Client: A loop glycine, with no side chain to shield its backbone, lies against my nanobody's framework. It belongs to the target, a bacterial nuclear transport factor 2 family protein: MLTSDNLATDLIQHDPEIADGIASLRAALNEAQNGAPRIAHQKLHRVLAEGNFALCMIEGRRDGQHAGLFSLFRLADGKIVEHWTTCTPIPPRNEWKNDNGKF

The starting nanobody, numbered sequentially along its chain, is: QVQLVESGGGLVQAGGSLRLSCAASGFIENIIRMGWYRQAPGKEREFVAAIFPRVGSTYYADSVKGRFTISRDNAKNTVYLQMNSLKPEDTAVYYCAVIGLDLTYGVRLYNYWGQGTQVTVSS

Here is the predicted structure of the unmutated complex.
Amino acid sequence: MLTSDNLATDLIQHDPEIADGIASLRAALNEAQNGAPRIAHQKLHRVLAEGNFALCMIEGRRDGQHAGLFSLFRLADGKIVEHWTTCTPIPPRNEWKNDNGKF
Amino acid sequence: QVQLVESGGGLVQAGGSLRLSCAASGFIENIIRMGWYRQAPGKEREFVAAIFPRVGSTYYADSVKGRFTISRDNAKNTVYLQMNSLKPEDTAVYYCAVIGLDLTYGVRLYNYWGQGTQVTVSS
């Protein structure tokens, strides 16, 4: 039996566009429009970790736009319990002012 | 879909050793963290050890530091827990857990748990 109290306390969200809770985070990451995923062809470039924190640097496409997703997770008791993120578009290569890329 | 299967538990005398294994059935990619947790009767489940496989860093509960070692076999997506100098207080069901990202279709956070393996340390 699920209780409503566990959903509010199971993940603390710091992205103002996403509600608290692991279910809300999963929905935001997997959001689809018209039956197609908004984000496709993902690659996990880096994971940096310290204690119970992991920073994941993910490359992909969002709504057809090349994008970078930098997500910080706090992990406790084998679960993701806190989340911060920034998702930004990656412009076409000919607009870049350096050769290093976002990852 | 994906199942984690623990093995290597059993009955051992205090001071002895056991090696636990956790193997994934099925396809797993982009693992963030693998860990071992344990639960004794009447107690809450507690953290034992974790490894961040892409970084290589490991972490241990204070109660097991120096006695337990977590490691993995990258080729087989298998994590191990070498338990030395076992004490009756280590008696518990030991669980393996994996957190990661399935990036095949969108970004899907996964969190798989095994069903546990019993470790009993007699005095």

Consultant: That is the target's Gly78, within a site spanning helix, strands and loops. All structures and binding effects here are computed, not measured. Each trial changes the nanobody and is compared with the baseline, the best design so far.

Client: What comes of p.Asn30Arg in CDR1 with p.Gly106Lys in CDR3?

Consultant: The pair ranks far lower, with no reliable binding pose. Originally, the nanobody's Asn30 rests on target Leu44, and Gly106 grazes target Pro37 and Ile39. Long, charged side chains may suit these nonpolar neighbours poorly.

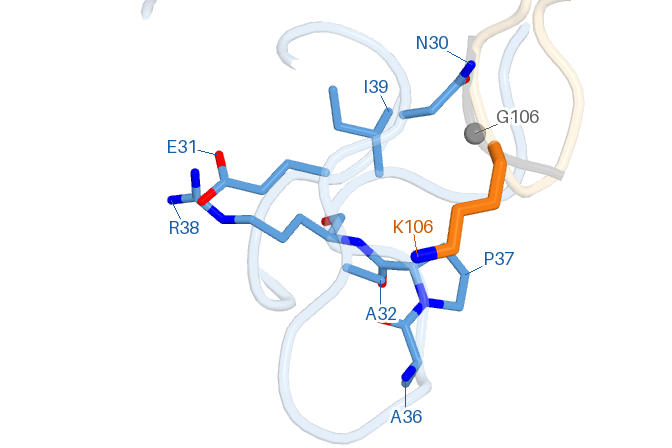
Overlaid on the starting pose, p.Gly106Lys appears near target Pro37 and Ile39, with the old residue gray, the new orange and the target blue. The close-ups each come from a single predicted structure, whose polar contacts are dashed; the text goes by what most predictions agree on, which may be fewer bonds.

Client: And p.Phe52Tyr in CDR2 with p.Asn111Ser in CDR3?

Consultant: This is predicted to bind better and becomes the baseline. The ring stays against target Ala49 and Leu75, while tyrosine adds packing and a backbone hydrogen bond at target Gly51. Serine preserves asparagine's bond to the target's Gly78 backbone. The added hydroxyl plausibly helps, though neither change is isolated.

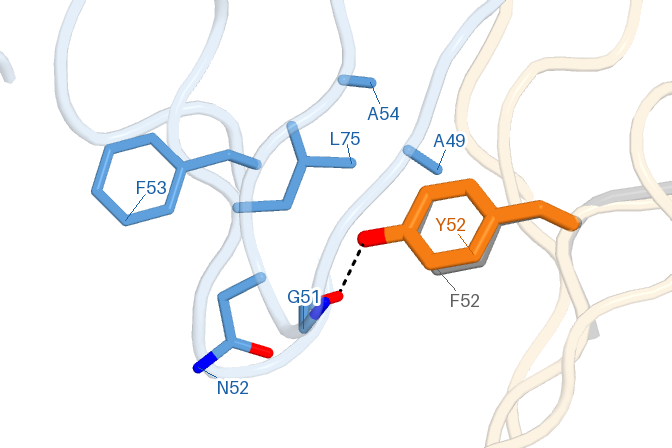
The change p.Phe52Tyr is shown with target Ala49, Gly51 and Leu75.

Client: How about p.Arg33Asn in CDR1 and p.Ile99Val in CDR3?

Consultant: They underperform in silico. Asparagine still touches target Leu75 but loses arginine's hydrogen bond to target Asn52. Valine keeps target Gly78 and Ile80 while giving up Leu75 and Lys79. The nanobody's Tyr59 also loses its bond to target Gly51. Both replacements may simply be too short.

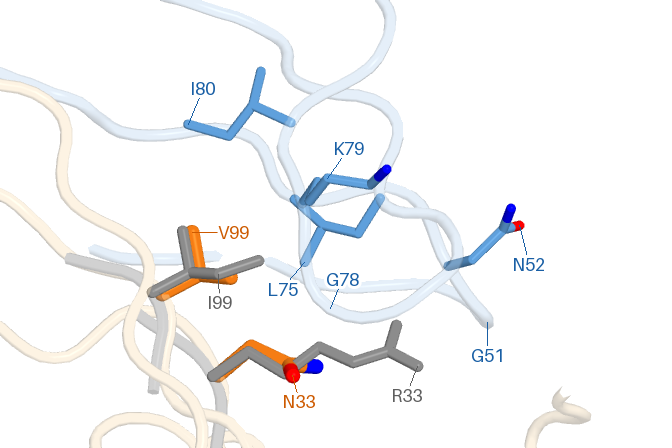
Here p.Arg33Asn and p.Ile99Val appear with target Asn52, Leu75 and Gly78 to Ile80.

Client: What about p.Gly106Tyr and p.Ser111Arg, both in CDR3?

Consultant: The predicted effect is strongly negative. Tyrosine reaches target Pro37, and arginine keeps the bond to target Gly78 while adding packing there and on Lys79. However, the nanobody's Tyr52, Val55 and Tyr59 lose contacts with target Leu48 and Gly51, suggesting that the added bulk shifts CDR2.

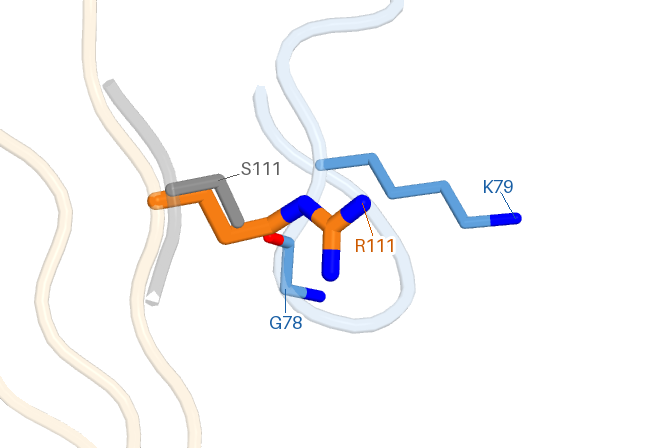
The change p.Ser111Arg is drawn beside target Gly78 and Lys79.

Client: Take p.Tyr52Gly with the CDR3 change p.Val107Ser.

Consultant: That is far inferior by the score, and no dependable complex emerges. Glycine removes the ring covering target Ala49 and Leu75, along with the hydroxyl. Serine replaces a valine that touches target Leu29 in the starting design. Lost nonpolar surface is a likely cost.

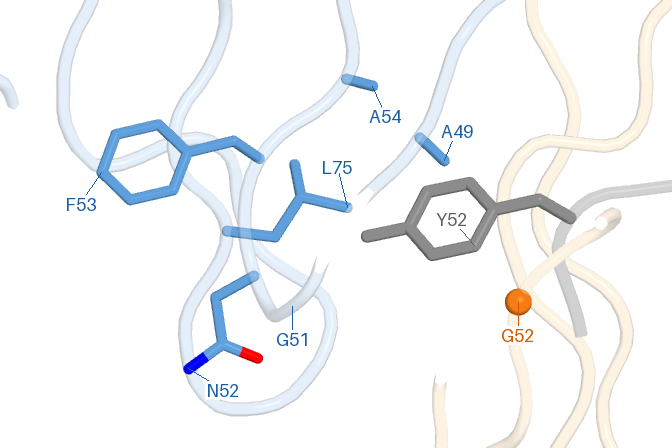
This view shows p.Tyr52Gly by target Ala49, Gly51 and Leu75.

Client: And p.Ile32Asp in CDR1 with p.Tyr59His in CDR2?

Consultant: Predicted binding is much worse, and the pose is uncertain. The baseline's Ile32 sits on target Cys56, where burying a carboxylate would probably be costly. Histidine may also fall short of the target's Gly51 backbone, which tyrosine bonds to.

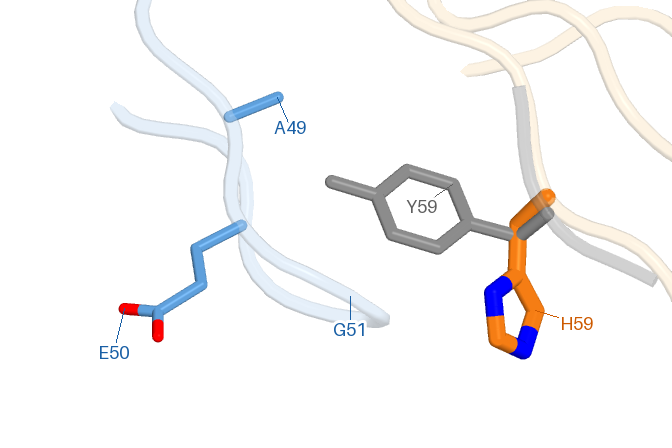
Overlaid on the baseline pose, p.Tyr59His lies near target Glu50 and Gly51.

Client: What of p.Arg54Asn in CDR2 and p.Leu103Met in CDR3?

Consultant: They rank lower. Asparagine keeps target Val47 but loses arginine's packing and backbone bond at Leu44. Methionine trades target Gln42 and Lys43 for His41 and Leu44, and the nanobody's Val55 loses target Val47 and Leu48. Arginine's reach may help anchor CDR2 along this stretch.

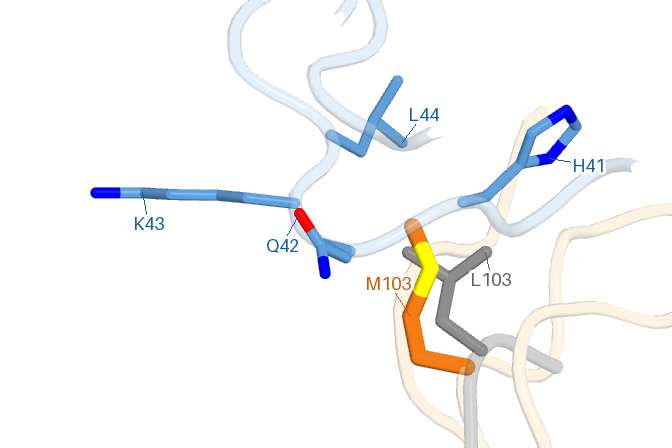
The change p.Leu103Met is shown along target His41 to Leu44.

Client: How do p.Asn30Val and p.Tyr52Met fare?

Consultant: They underperform badly in silico, yielding no trustworthy pose. Valine would seem compatible with target Leu44, so the old contact explains little. Methionine is hydrophobic, but lacks tyrosine's flat ring and cannot donate its hydrogen bond to target Gly51.

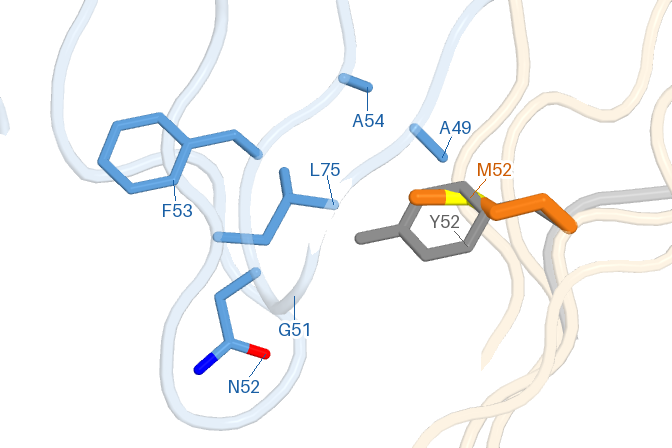
Here p.Tyr52Met appears with target Ala49, Gly51 and Leu75.

Client: Suppose p.Tyr52Phe comes with p.Tyr59Glu.

Consultant: The result ranks far lower, without a credible pose. Both tyrosines bond to the target's Gly51 backbone, and both hydroxyls disappear. Phenylalanine is compatible with the starting complex, so suspicion falls on glutamate, possibly repelled by target Glu50, or on the combined loss.

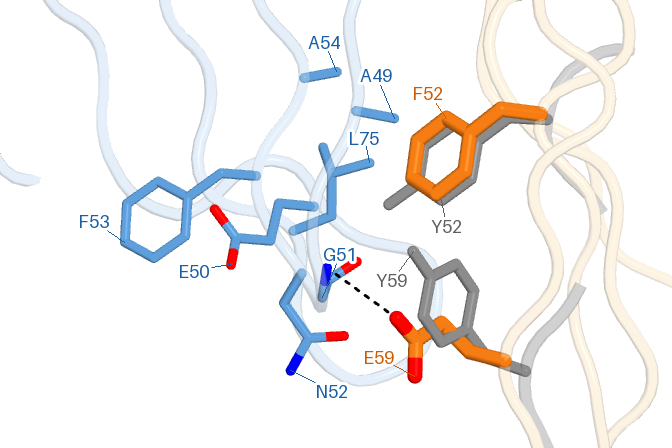
The changes p.Tyr52Phe and p.Tyr59Glu are drawn with target Ala49 to Asn52.

Client: And p.Leu103Arg with p.Ser111Tyr?

Consultant: This is inferior by the score. Tyrosine swaps serine's bond to target Gly78 for one to the Ile80 backbone, and lies against Ile22, Arg26, Lys79 and Ile80. Arginine only brushes target Gln42, where leucine packs against Gln42 and Lys43, and the nanobody's Val55 loses target Leu48. Extra contacts in one place need not improve the whole.

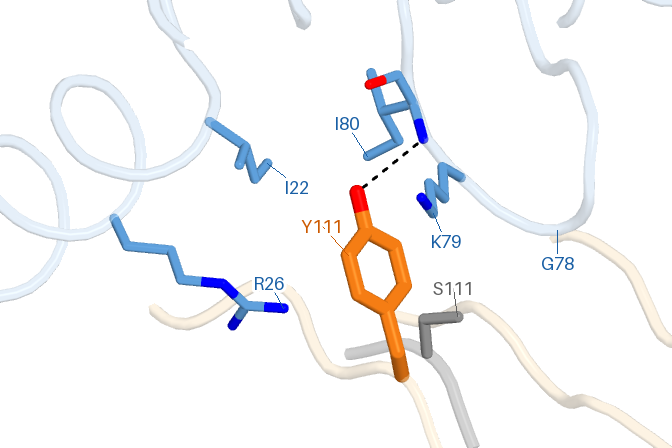
This view shows p.Ser111Tyr among target Ile22, Arg26, Lys79 and Ile80.

Client: What happens with p.Arg54Tyr and p.Ile99His?

Consultant: The predicted effect is strongly negative, with no settled pose. A rigid ring may not reproduce arginine's bond to the target's Leu44 backbone. Histidine, meanwhile, puts a polar ring where isoleucine fits against target Leu75 and Ile80.

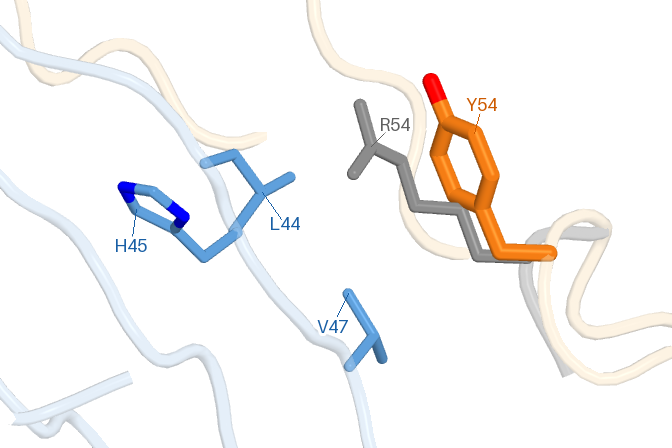
Overlaid on the baseline pose, p.Arg54Tyr sits by target Leu44, His45 and Val47.

Client: And p.Arg33Pro with p.Tyr105Ile in CDR3?

Consultant: They are predicted to bind far worse, and the nanobody cannot be placed reliably. Proline cannot supply arginine's bond to target Asn52 and may distort the backbone. Isoleucine removes the aromatic face resting on target Pro37.

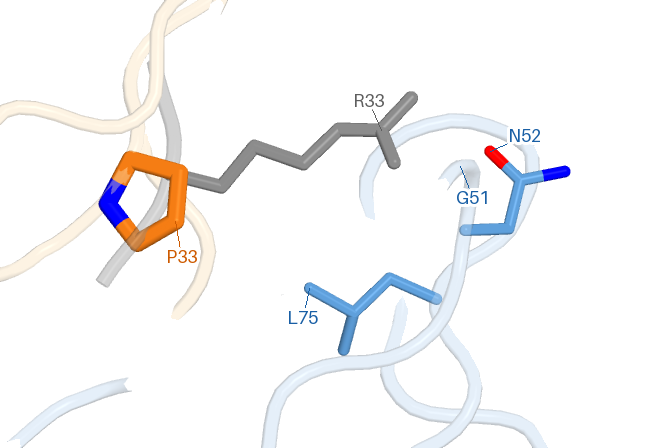
Overlaid on the baseline pose, p.Arg33Pro is shown near target Asn52 and Leu75.

Client: How about the neighbours p.Ile32Trp and p.Arg33Ile?

Consultant: These rank much lower, leaving the pose in doubt. Tryptophan may be too large for isoleucine's place on target Cys56. The new isoleucine could suit target Leu75, but its side chain offers Asn52 no hydrogen bond.

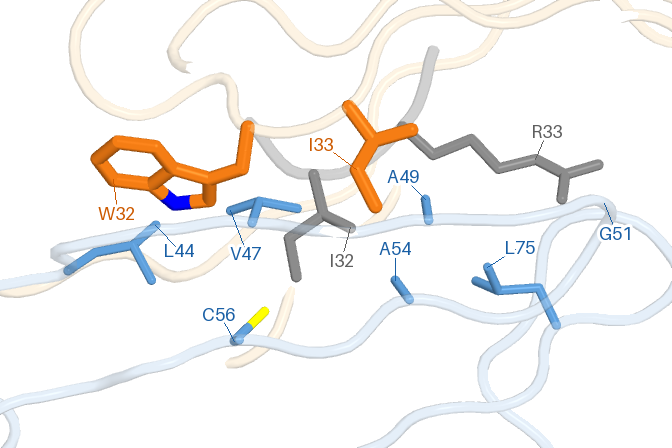
Here p.Ile32Trp and p.Arg33Ile appear with target Leu44, Cys56 and Leu75.

Client: What about p.Tyr59Phe with p.Tyr105His?

Consultant: The pair underperforms in silico. Phenylalanine touches target Gly51 and Asn52, but without the hydroxyl, the backbone bond to Gly51 is gone. Histidine makes no lasting contact, whereas tyrosine rests on target Pro37. Either loss could matter.

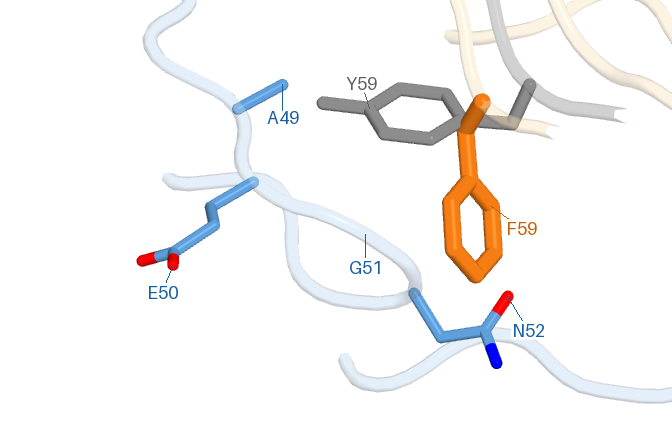
The change p.Tyr59Phe is drawn beside target Gly51 and Asn52.

Client: And p.Tyr52Asp with p.Tyr110Phe in CDR3?

Consultant: That is far inferior by the score, with no convincing pose. The nanobody's Tyr110 only grazes target Arg26, so aspartate is the likelier cause: it replaces a ring with a charge beside nonpolar target Ala49 and Leu75.

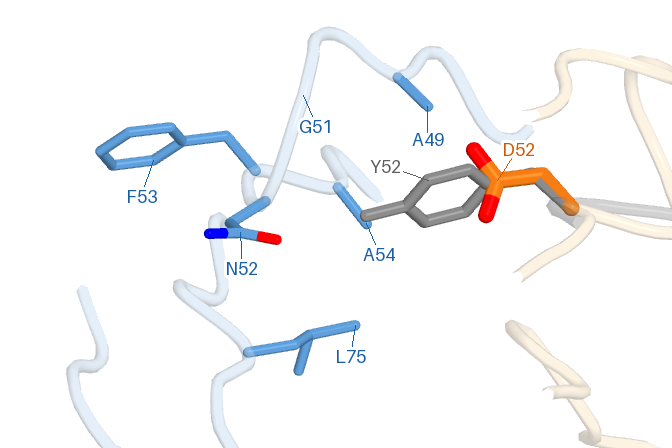
Overlaid on the baseline pose, p.Tyr52Asp lies near target Ala49, Gly51 and Leu75.

Client: Consider p.Arg33Gly with p.Leu109His in CDR3.

Consultant: Predicted binding is much worse, and the placement is unreliable. Glycine has no side chain for target Asn52 or Leu75. The baseline's Leu109 nestles among target Leu25, Leu29, Phe73 and Ile80, a hydrophobic pocket that probably suits histidine poorly.

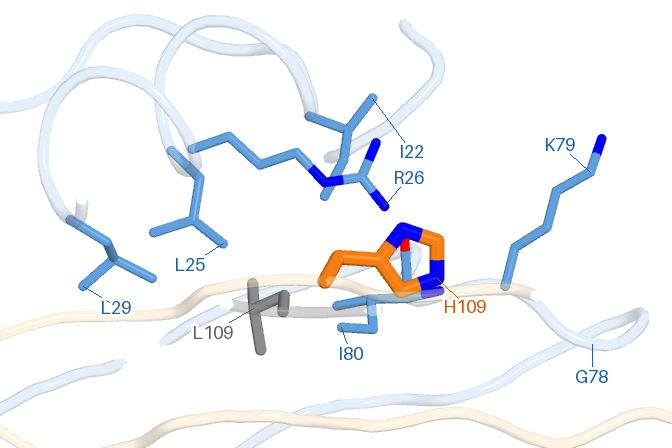
Overlaid on the baseline pose, p.Leu109His is shown among target Leu25, Leu29 and Ile80.

Client: What do p.Arg33Lys and p.Leu103Thr do?

Consultant: They outperform the baseline in silico and are carried forward. Lysine keeps the bond to target Asn52 and the packing on Leu75, and adds a bond to the Leu75 backbone. Like arginine, it offers a long stem with a hydrogen-bonding tip. The smaller threonine sits against target His41 and Gln42 instead of Gln42 and Lys43. Either change may contribute.

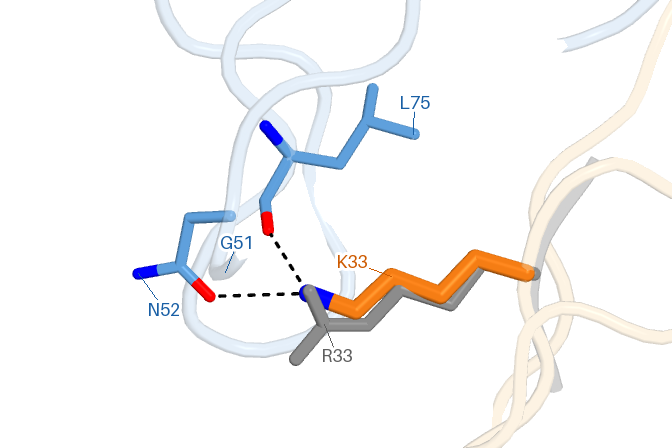
This view shows p.Arg33Lys with target Asn52 and Leu75.

Client: And p.Gly106Tyr with p.Val107Thr?

Consultant: The predicted effect is positive, so both stay. Neither position holds a steady contact beforehand. Now tyrosine lies on target Asn30 and Pro37, while threonine touches target Leu29 and His41 and bonds to both the backbone and side chain of His41. The nanobody's Tyr105 also gains a bond to the target's Gly35 backbone. The same tyrosine fares poorly alongside p.Ser111Arg, so its value may depend on the accompanying changes.

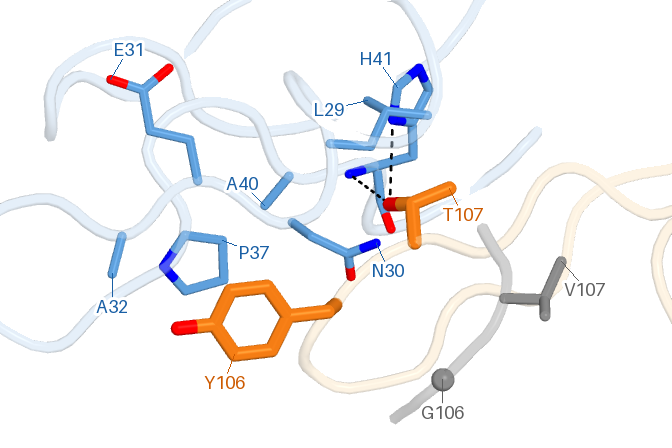
With the old binder overlaid on the new pose, p.Gly106Tyr and p.Val107Thr appear by target Leu29, Asn30, Pro37 and His41.

Client: Which design is best overall?

Consultant: The one combining p.Arg33Lys, p.Phe52Tyr, p.Leu103Thr, p.Gly106Tyr, p.Val107Thr and p.Asn111Ser. It ranks far above the start, with a confidently predicted interface: QVQLVESGGGLVQAGGSLRLSCAASGFIENIIKMGWYRQAPGKEREFVAAIYPRVGSTYYADSVKGRFTISRDNAKNTVYLQMNSLKPEDTAVYYCAVIGLDTTYYTRLYSYWGQGTQVTVSS

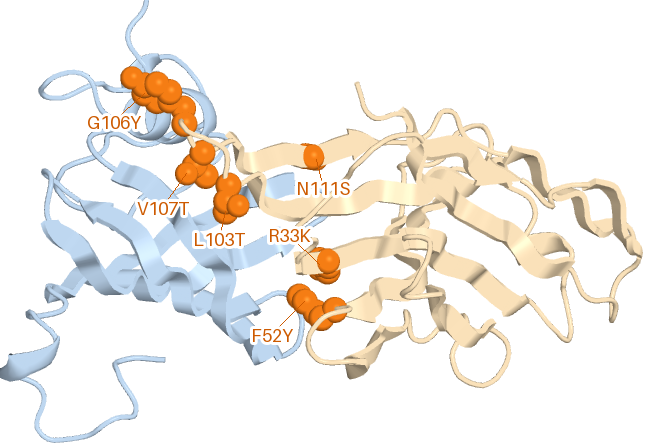
The final complex has the target pale blue, the binder pale orange and the changed side chains as orange spheres.

Client: So what does this target want from a binder?

Consultant: Allowing that every trial pairs changes, the predictions favor nonpolar packing edged with hydrogen bonds to the target's backbone. The nanobody's Leu109 fills the pocket beside the target's helix, Ile99 covers target Leu75 and Ile80, and Ile32 meets target Cys56. Tyrosines at 52 and 59 bond to target Gly51, while long, basic Lys33 and Arg54 reach target Asn52 and Leu44, respectively.

Around target Pro37 and His41, they favor tyrosines at 105 and 106 and threonines at 103 and 107. At target Gly78, a small polar residue at 111 works alongside framework Tyr37 and Trp113.

They disfavor charged or polar groups in the hydrophobic spots, shortening 33 or 54, losing the ring or hydroxyl at 52 or 59, and bulk at 32 or 111.